# Mutating a minibinder against a Labedella DUF4180 domain-containing protein

The target, a DUF4180 domain-containing protein from Labedella: MESITYGENTVLLVDELGGALSTPDDATTLLEAAFSEHATVVAVPVGRFDPLFFDLSTGFAGEFLQKFVTYRIAIAIVGDISETIAGSAALSAFVVESNRGAHVWFVPDVSAIESLVGRLDPR

The starting minibinder, 86 residues long: MKVEAKFVIRDGKRVEKELELSEESRKSLRALIKAALEEGIDPEKVANLFGFLIFRVAEGDEEEIELREKLVKEVIEEVKEELRRQ

Co-folded model of the target and the binder:
Amino acid sequence: MESITYGENTVLLVDELGGALSTPDDATTLLEAAFSEHATVVAVPVGRFDPLFFDLSTGFAGEFLQKFVTYRIAIAIVGDISETIAGSAALSAFVVESNRGAHVWFVPDVSAIESLVGRLDPR
Amino acid sequence: MKVEAKFVIRDGKRVEKELELSEESRKSLRALIKAALEEGIDPEKVANLFGFLIFRVAEGDEEEIELREKLVKEVIEEVKEELRRQ
């Protein structure tokens, strides 16, 4: 995994190729890597998630994302989600509200993270 | 507009706490809950995380977790009642 630094913030870049992130415990693995690299943000390509991540009825997204909020490491989900949120007003509302905060971001590409890290508390 | 869930603490007992929900965040939470209900999704599966993002509480303080969850349940019931009147 590579990283990018924006001032005081290090973004851990999860590889586009790899095993599907399919359980909430996979969040723990990513968080351990983030702590090892002193990252404040983990950027995960949208294609790395098991498709059930975006089916809110499974509870997977909630449990997965809550671990990042708990440990105060932001997560950026990177990629085009327009098809994914089509047909689910609940998912769309979740995405909109998440993007207003400083914990979970849905962005089109990694470069969008640069403008968002200013929302993070200094460490 | 405030949505209130309180605990009272005096001399080391429960603390009286209020969670404030901005009108904008309240609208977003209500919209999420309404969409979940219309889609047949258990609204608590999505609304509790949404509440966690808004309030930034519940990092192990059991009382604050209960306060957030109580508020989410209150908003869920408000939306259910609103839908029944239609």

The site was mostly helical. Binder helix 1 ran along the target from S88 to R100, while helix 2 covered a largely nonpolar patch around target L56, G62, L65, V69 and F94, bordered by Q66 and H103. Every structure and binding outcome below came from prediction, not from measurement.

## The helix 2 patch and the contact at target S88–A90

Round 1 tried L49S/F52L in helix 2. Binder L49 had rested against target G62, L65, Q66 and F94, and binder F52 against target Q66 and V69. Predicted binding was essentially unchanged, so the starting design remained the running best. The serine retained only target G62, and the leucine only target Q66. The contacts did not explain why so much packing could be spared.

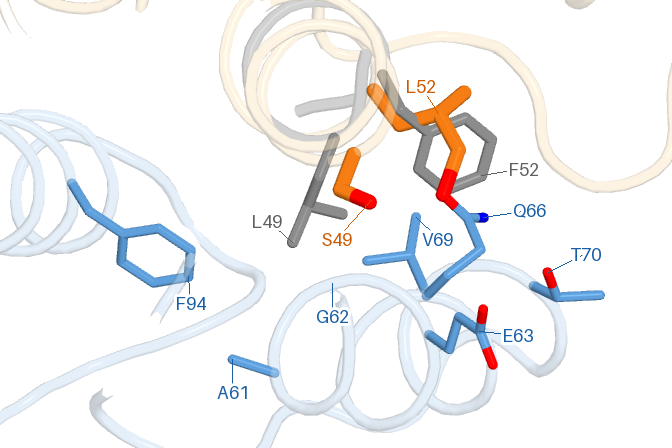
L49S/F52L near target G62, Q66, V69 and F94, with old side chains in gray, new ones in orange and target residues in blue. These views use one predicted model apiece and draw its polar contacts as dashes; a bond that most other predictions lack is treated as absent in the text.

Round 2 made E39I in helix 1, where the glutamate had hydrogen-bonded to target S88 and to the backbone of target A89 and A90. This was predicted to weaken binding greatly and was dropped. The binder could no longer be placed reliably. Target A89 and A90 begin a helix, where exposed backbone NH groups welcome a carboxylate, so isoleucine probably removed a helix-capping anchor.

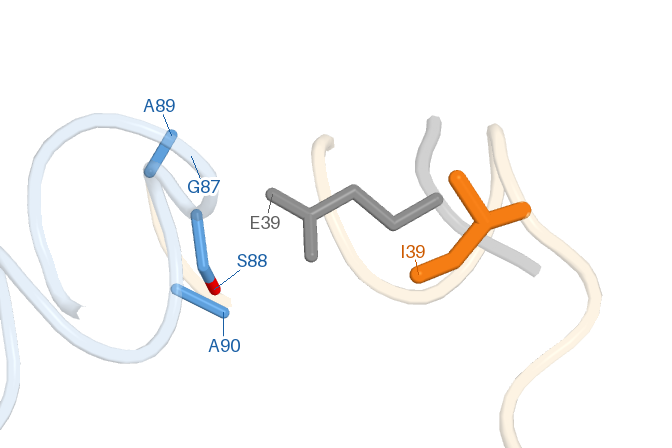
E39I beside target S88, A89 and A90.

Round 3 combined E39D/F52I, changing that same glutamate and the phenylalanine lying on target Q66 and V69. The pair was predicted to strengthen binding and became the running best. In a shifted pose, binder D39 kept the hydrogen bonds and added packing against target A89 and A90, while binder I52 met target G62, L65 and Q66. The shorter acid may have drawn the cap closer, though neither mutation was tested alone.

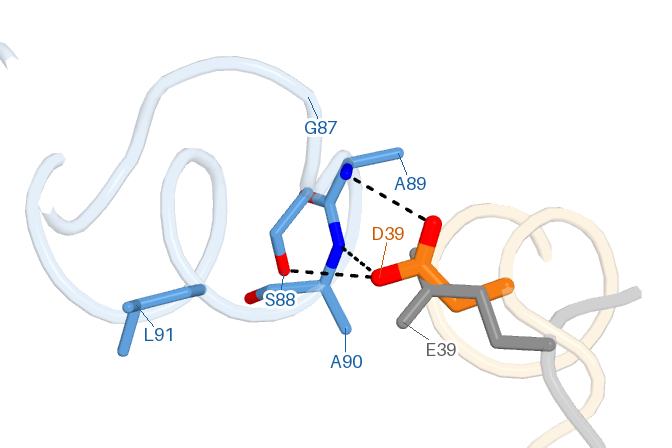
E39D with the target segment from G87 to L91.

## The nonpolar faces of helices 1 and 2

Round 4 introduced A35Q/A36K/I52Y. Binder A35 had sat against target A89, A36 had grazed target A90, and I52 had covered target G62, L65 and Q66. Predicted binding weakened sharply, and the set was discarded. No dependable arrangement of the complex emerged. Every replacement was larger, so crowding was plausible, but it could not be pinned on one position.

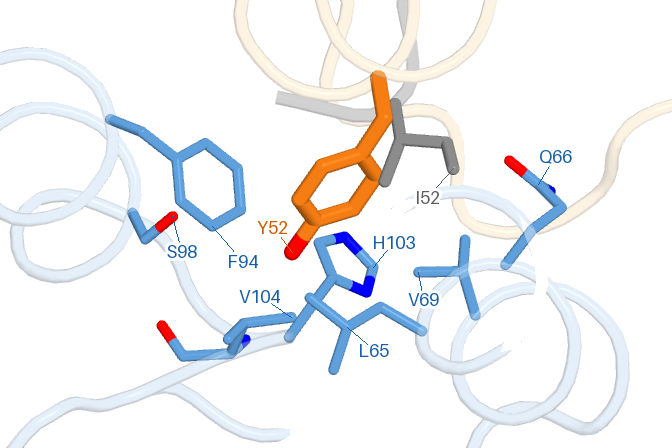
I52Y among target L65, Q66, V69, F94 and H103.

In round 5, L53E replaced a helix 2 leucine that had leaned on target F94 and S98. The mutation was predicted to weaken binding and was not kept. The glutamate preserved both contacts and even hydrogen-bonded to target S98. That bond probably did not repay the cost of taking a charge out of water beside a phenylalanine and the acidic target E97.

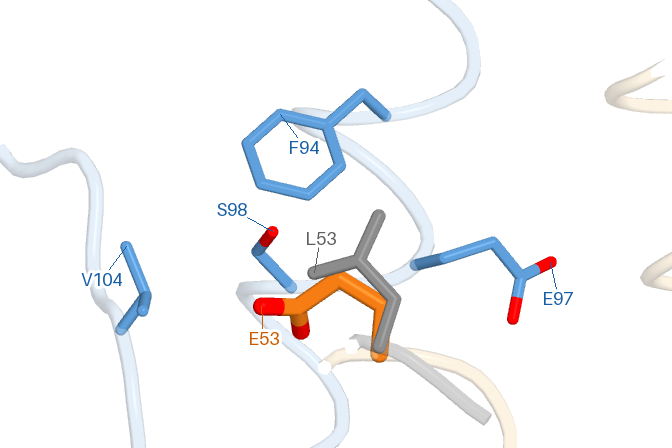
L53E next to target F94, E97, S98 and V104.

Round 6 tested L32R/A35L in helix 1, where binder L32 had contacted target A93 and E97, and A35 had contacted target A89. Binding was predicted to be far weaker, leaving the running best in place. The model gave no trustworthy pose. A target face made of alanines suits a close approach between helices, which either longer side chain might have obstructed.

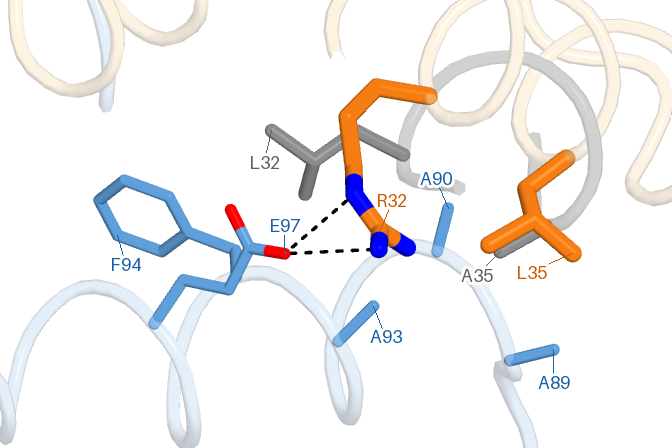
L32R/A35L opposite target A89, A90, A93 and E97.

Round 7 brought in A35K/L49D/E59Q. Binder A35 had touched target A89, L49 had lain on target L56, G62 and F94, and loop residue E59 had only skimmed target R72. Together they were predicted to weaken binding severely, and none was retained. The binder's placement became uncertain. Putting aspartate in the nonpolar patch was one likely cause, and enlarging position 35 was another.

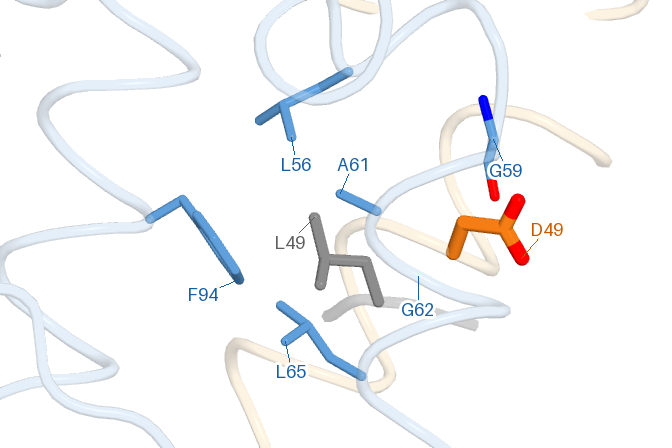
L49D amid target L56, G62, L65 and F94.

## The polar rim at target E97 and Q66

Round 8 made S28R, replacing a helix 1 serine that had hydrogen-bonded to target E97. Predicted binding strengthened, and the mutation was carried forward. The arginine lay along target E97 and formed a salt bridge with it, while binder N48 gained a hydrogen bond to the backbone of target G62. The charge pairing apparently outweighed any repulsion from nearby target R100.

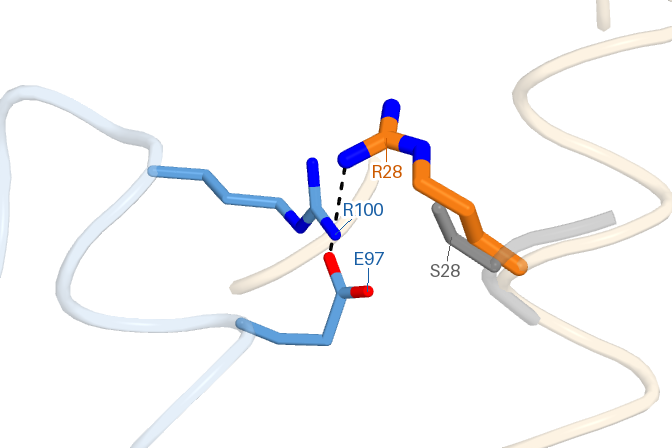
S28R beside target E97 and R100.

Round 9 tried E59T in the loop after helix 2, where the glutamate had made only glancing contact with target V69, T70 and R72. It was predicted to strengthen binding and joined the running best. The backbone of binder T59 hydrogen-bonded to target Q66, and binder E24 formed a salt bridge with target R100, although the bond from binder N48 disappeared. Since the new local bond used the backbone, threonine may have helped by altering the loop's shape.

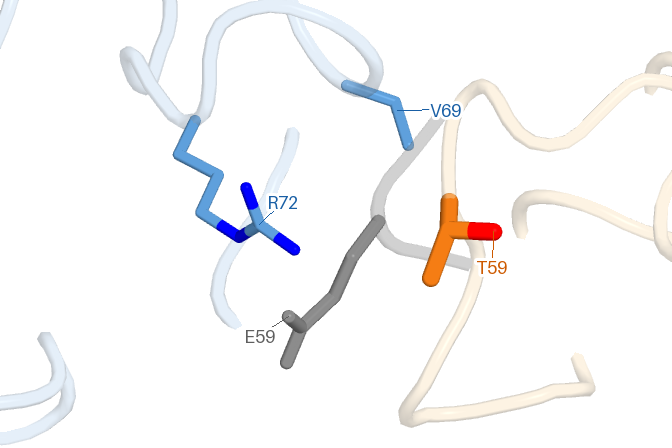
E59T near target V69 and R72.

In round 10, N48D changed a helix 2 asparagine that had brushed target G62, E63 and Q66. The prediction was for weaker binding, so the running best stood. The aspartate settled against target G62, but the bonds just gained by binder E24 and T59 were lost. Repulsion from target E63 may have nudged the binder.

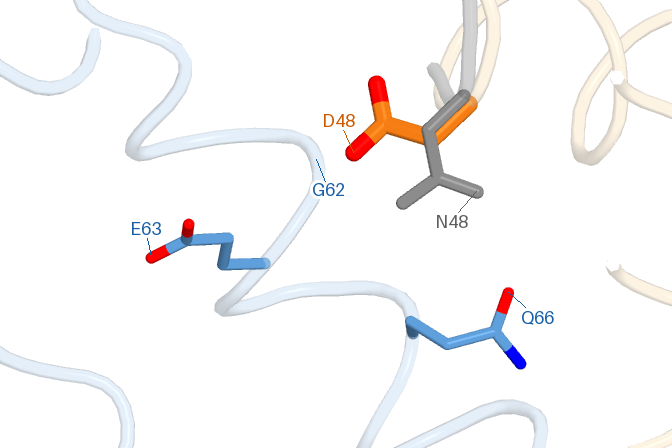
N48D alongside target G62, E63 and Q66.

## The central patch and its flanks

Round 11 tested L49P, at a leucine then nestled against target A61, G62 and F94. This was predicted to weaken binding greatly and was rejected. Proline reached only target G62. Serine had been reduced to the same contact in round 1 without a net penalty, albeit alongside F52L, so distortion of helix 2 was a likelier explanation than lost packing alone.

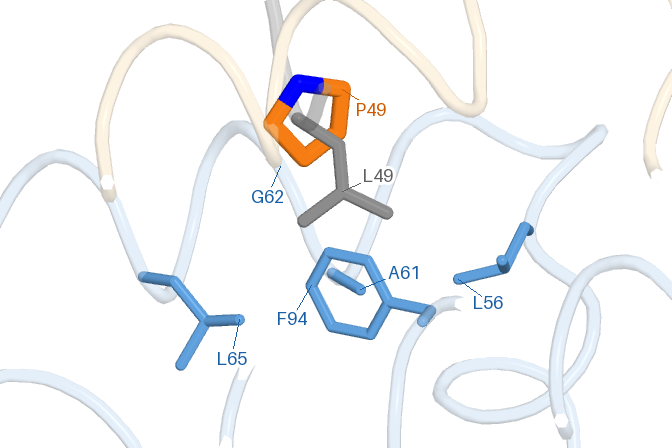
L49P facing target L56, A61, G62, L65 and F94.

Round 12 made R56L in the binder loop. The arginine had hydrogen-bonded to the backbone of target R100, despite their like charges, and its own backbone had bonded to target H103. Predicted binding fell steeply, and arginine stayed. The leucine found no lasting partner, and even the distant bond from binder D39 to target S88 was lost. The arginine's polar contacts may therefore have helped orient the whole binder.

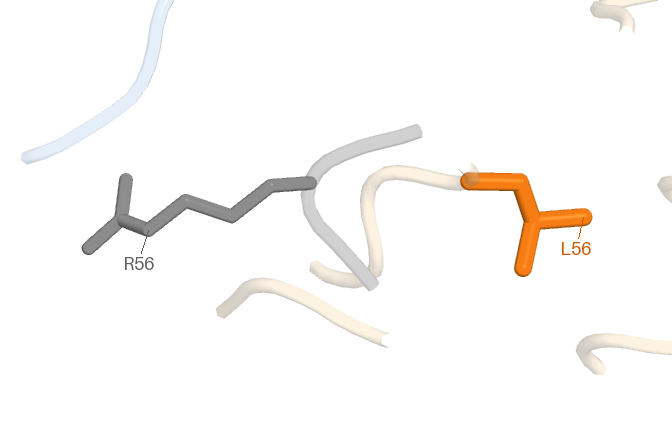
R56L with the old binder superimposed on the new pose, and no target residue near enough to be drawn.

Round 13 combined L32H/E38L/I65P. Binder L32 had pressed on target A93 and E97, E38 on target A89, and I65, in helix 3, on target Q66. The combination was predicted to weaken binding by a wide margin and was set aside. Histidine retained its predecessor's partners, while binder L38 and P65 made no consistent contact. Proline could have disrupted helix 3, but its share could not be separated from the others.

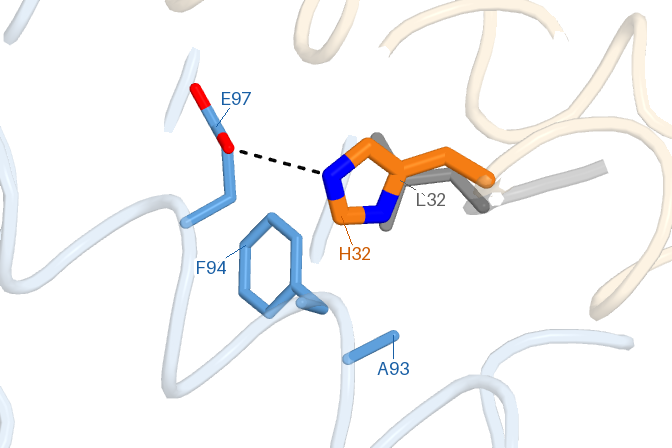
L32H against target A93, F94 and E97.

Round 14 tried E38A alone, trimming the helix 1 glutamate that had rested on target A89. Predicted binding stayed about level, and the running best was unchanged. The alanine scarcely reached target A89, and binder E24 lost its salt bridge to target R100, suggesting that neither contact contributed much.

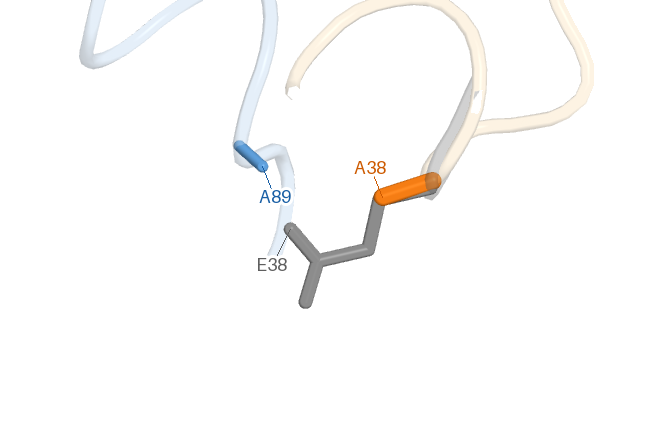
E38A next to target A89.

## Helix 2 and the loop beside target H103

Round 15 introduced N48D/L53A/A58E. Binder N48 had skirted target G62, E63 and Q66, L53 had packed against target F94, E97 and S98, and A58 had lightly touched target V69 and H103. The trio was predicted to strengthen binding and became the running best.

Binder D48 met target G62, A53 kept target F94 and E97, and E58 just reached target R72. Elsewhere, binder L49 gained target L56, I52 gained target V69, and the backbone of binder F55 bonded to target H103. A smaller, uncharged residue at 53 may have let the helix and loop settle closer. Because N48D alone had been unfavorable, the gain probably depended on L53A, A58E or the combination.

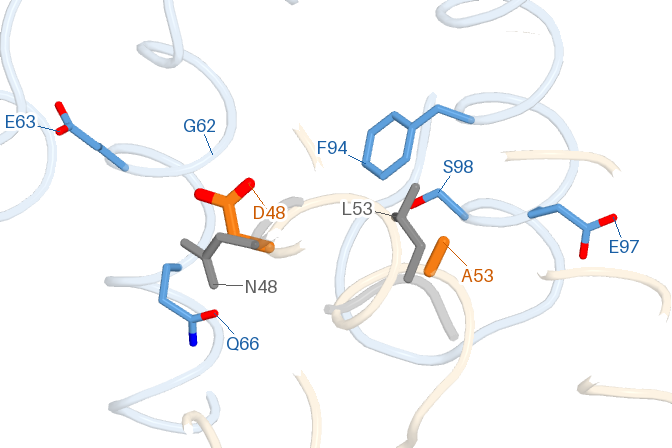
L53A and N48D with target G62, E63, Q66, F94, E97 and S98.

Round 16 tested D39M/I52L/V57M. Binder D39 had hydrogen-bonded to target S88–A90, and I52 had covered target L65, Q66 and V69. Binder V57 had lain against target V69 and H103, bonding to the latter through its backbone. Much weaker binding was predicted, and the mutations were dropped. No pose was reliable enough to interpret. Loss of the capping acid would fit round 2, though the other mutations may have contributed.

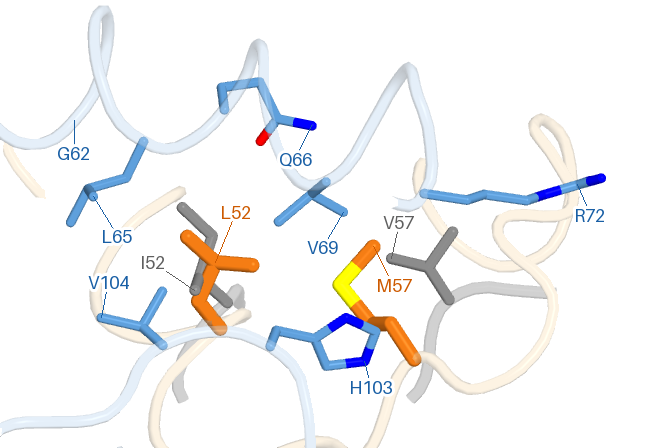
I52L and V57M near target L65, Q66, V69 and H103.

Round 17 made V57T, changing only the loop valine that had contacted target V69 and H103. It was predicted to weaken binding, so valine was kept. Threonine made only marginal contact with target H103, losing both the packing and the backbone bond. The two side chains are nearly the same shape, so this spot probably preferred a methyl group to a hydroxyl.

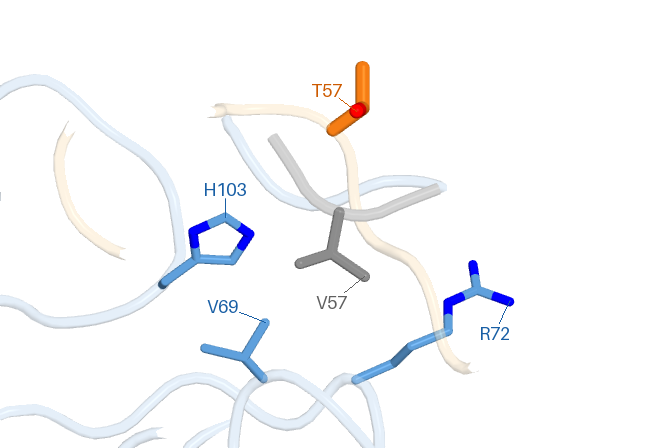
V57T beside target V69, R72 and H103.

## The interface as a whole

The best design overall came from round 15. It carried S28R/E39D/N48D/F52I/L53A/A58E/E59T and was predicted to bind far more strongly than the start, with a confidently modelled interface.

Its sequence: MKVEAKFVIRDGKRVEKELELSEESRKRLRALIKAALEDGIDPEKVADLFGIAIFRVETGDEEEIELREKLVKEVIEEVKEELRRQ

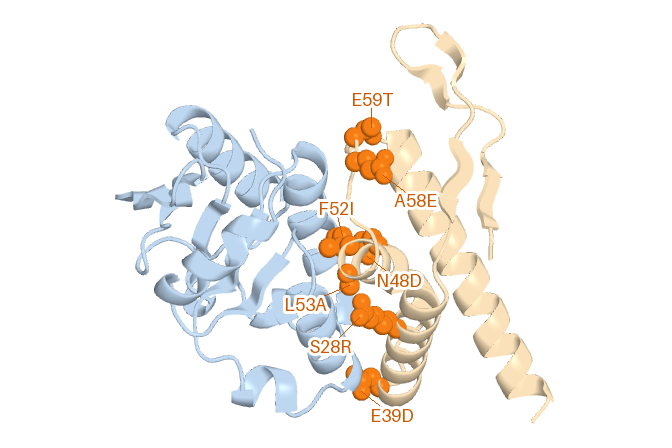
The whole final complex, with the target in pale blue, the binder in pale orange and side chains that differ from the start as orange spheres.

On binder helix 1, the predictions favored an acid at 39, aspartate in the best design, to cap the target helix at S88–A90, and arginine at 28 to pair with target E97. Between them, binder L32 and the small A35 fitted the target's alanine-rich face, although both were only ever mutated alongside other positions.

On helix 2, they favored modest nonpolar side chains: leucine at 49 over target L56 and F94, isoleucine at 52 over target L65 and V69, and alanine at 53 by target F94. Position 49 did tolerate serine in one pairing. In the binder loop, they favored threonine at 59, valine at 57 with backbone bonds to target H103, and arginine at 56, which ended up bonding to the backbone of target R119 and pairing with target D121.

The predictions argued against nonpolar replacements at binder positions 39 and 56, a polar side chain at 57, an acid at 53 and proline within a contacting helix. Less directly, they also argued against bulk at 35 and an acid at 49.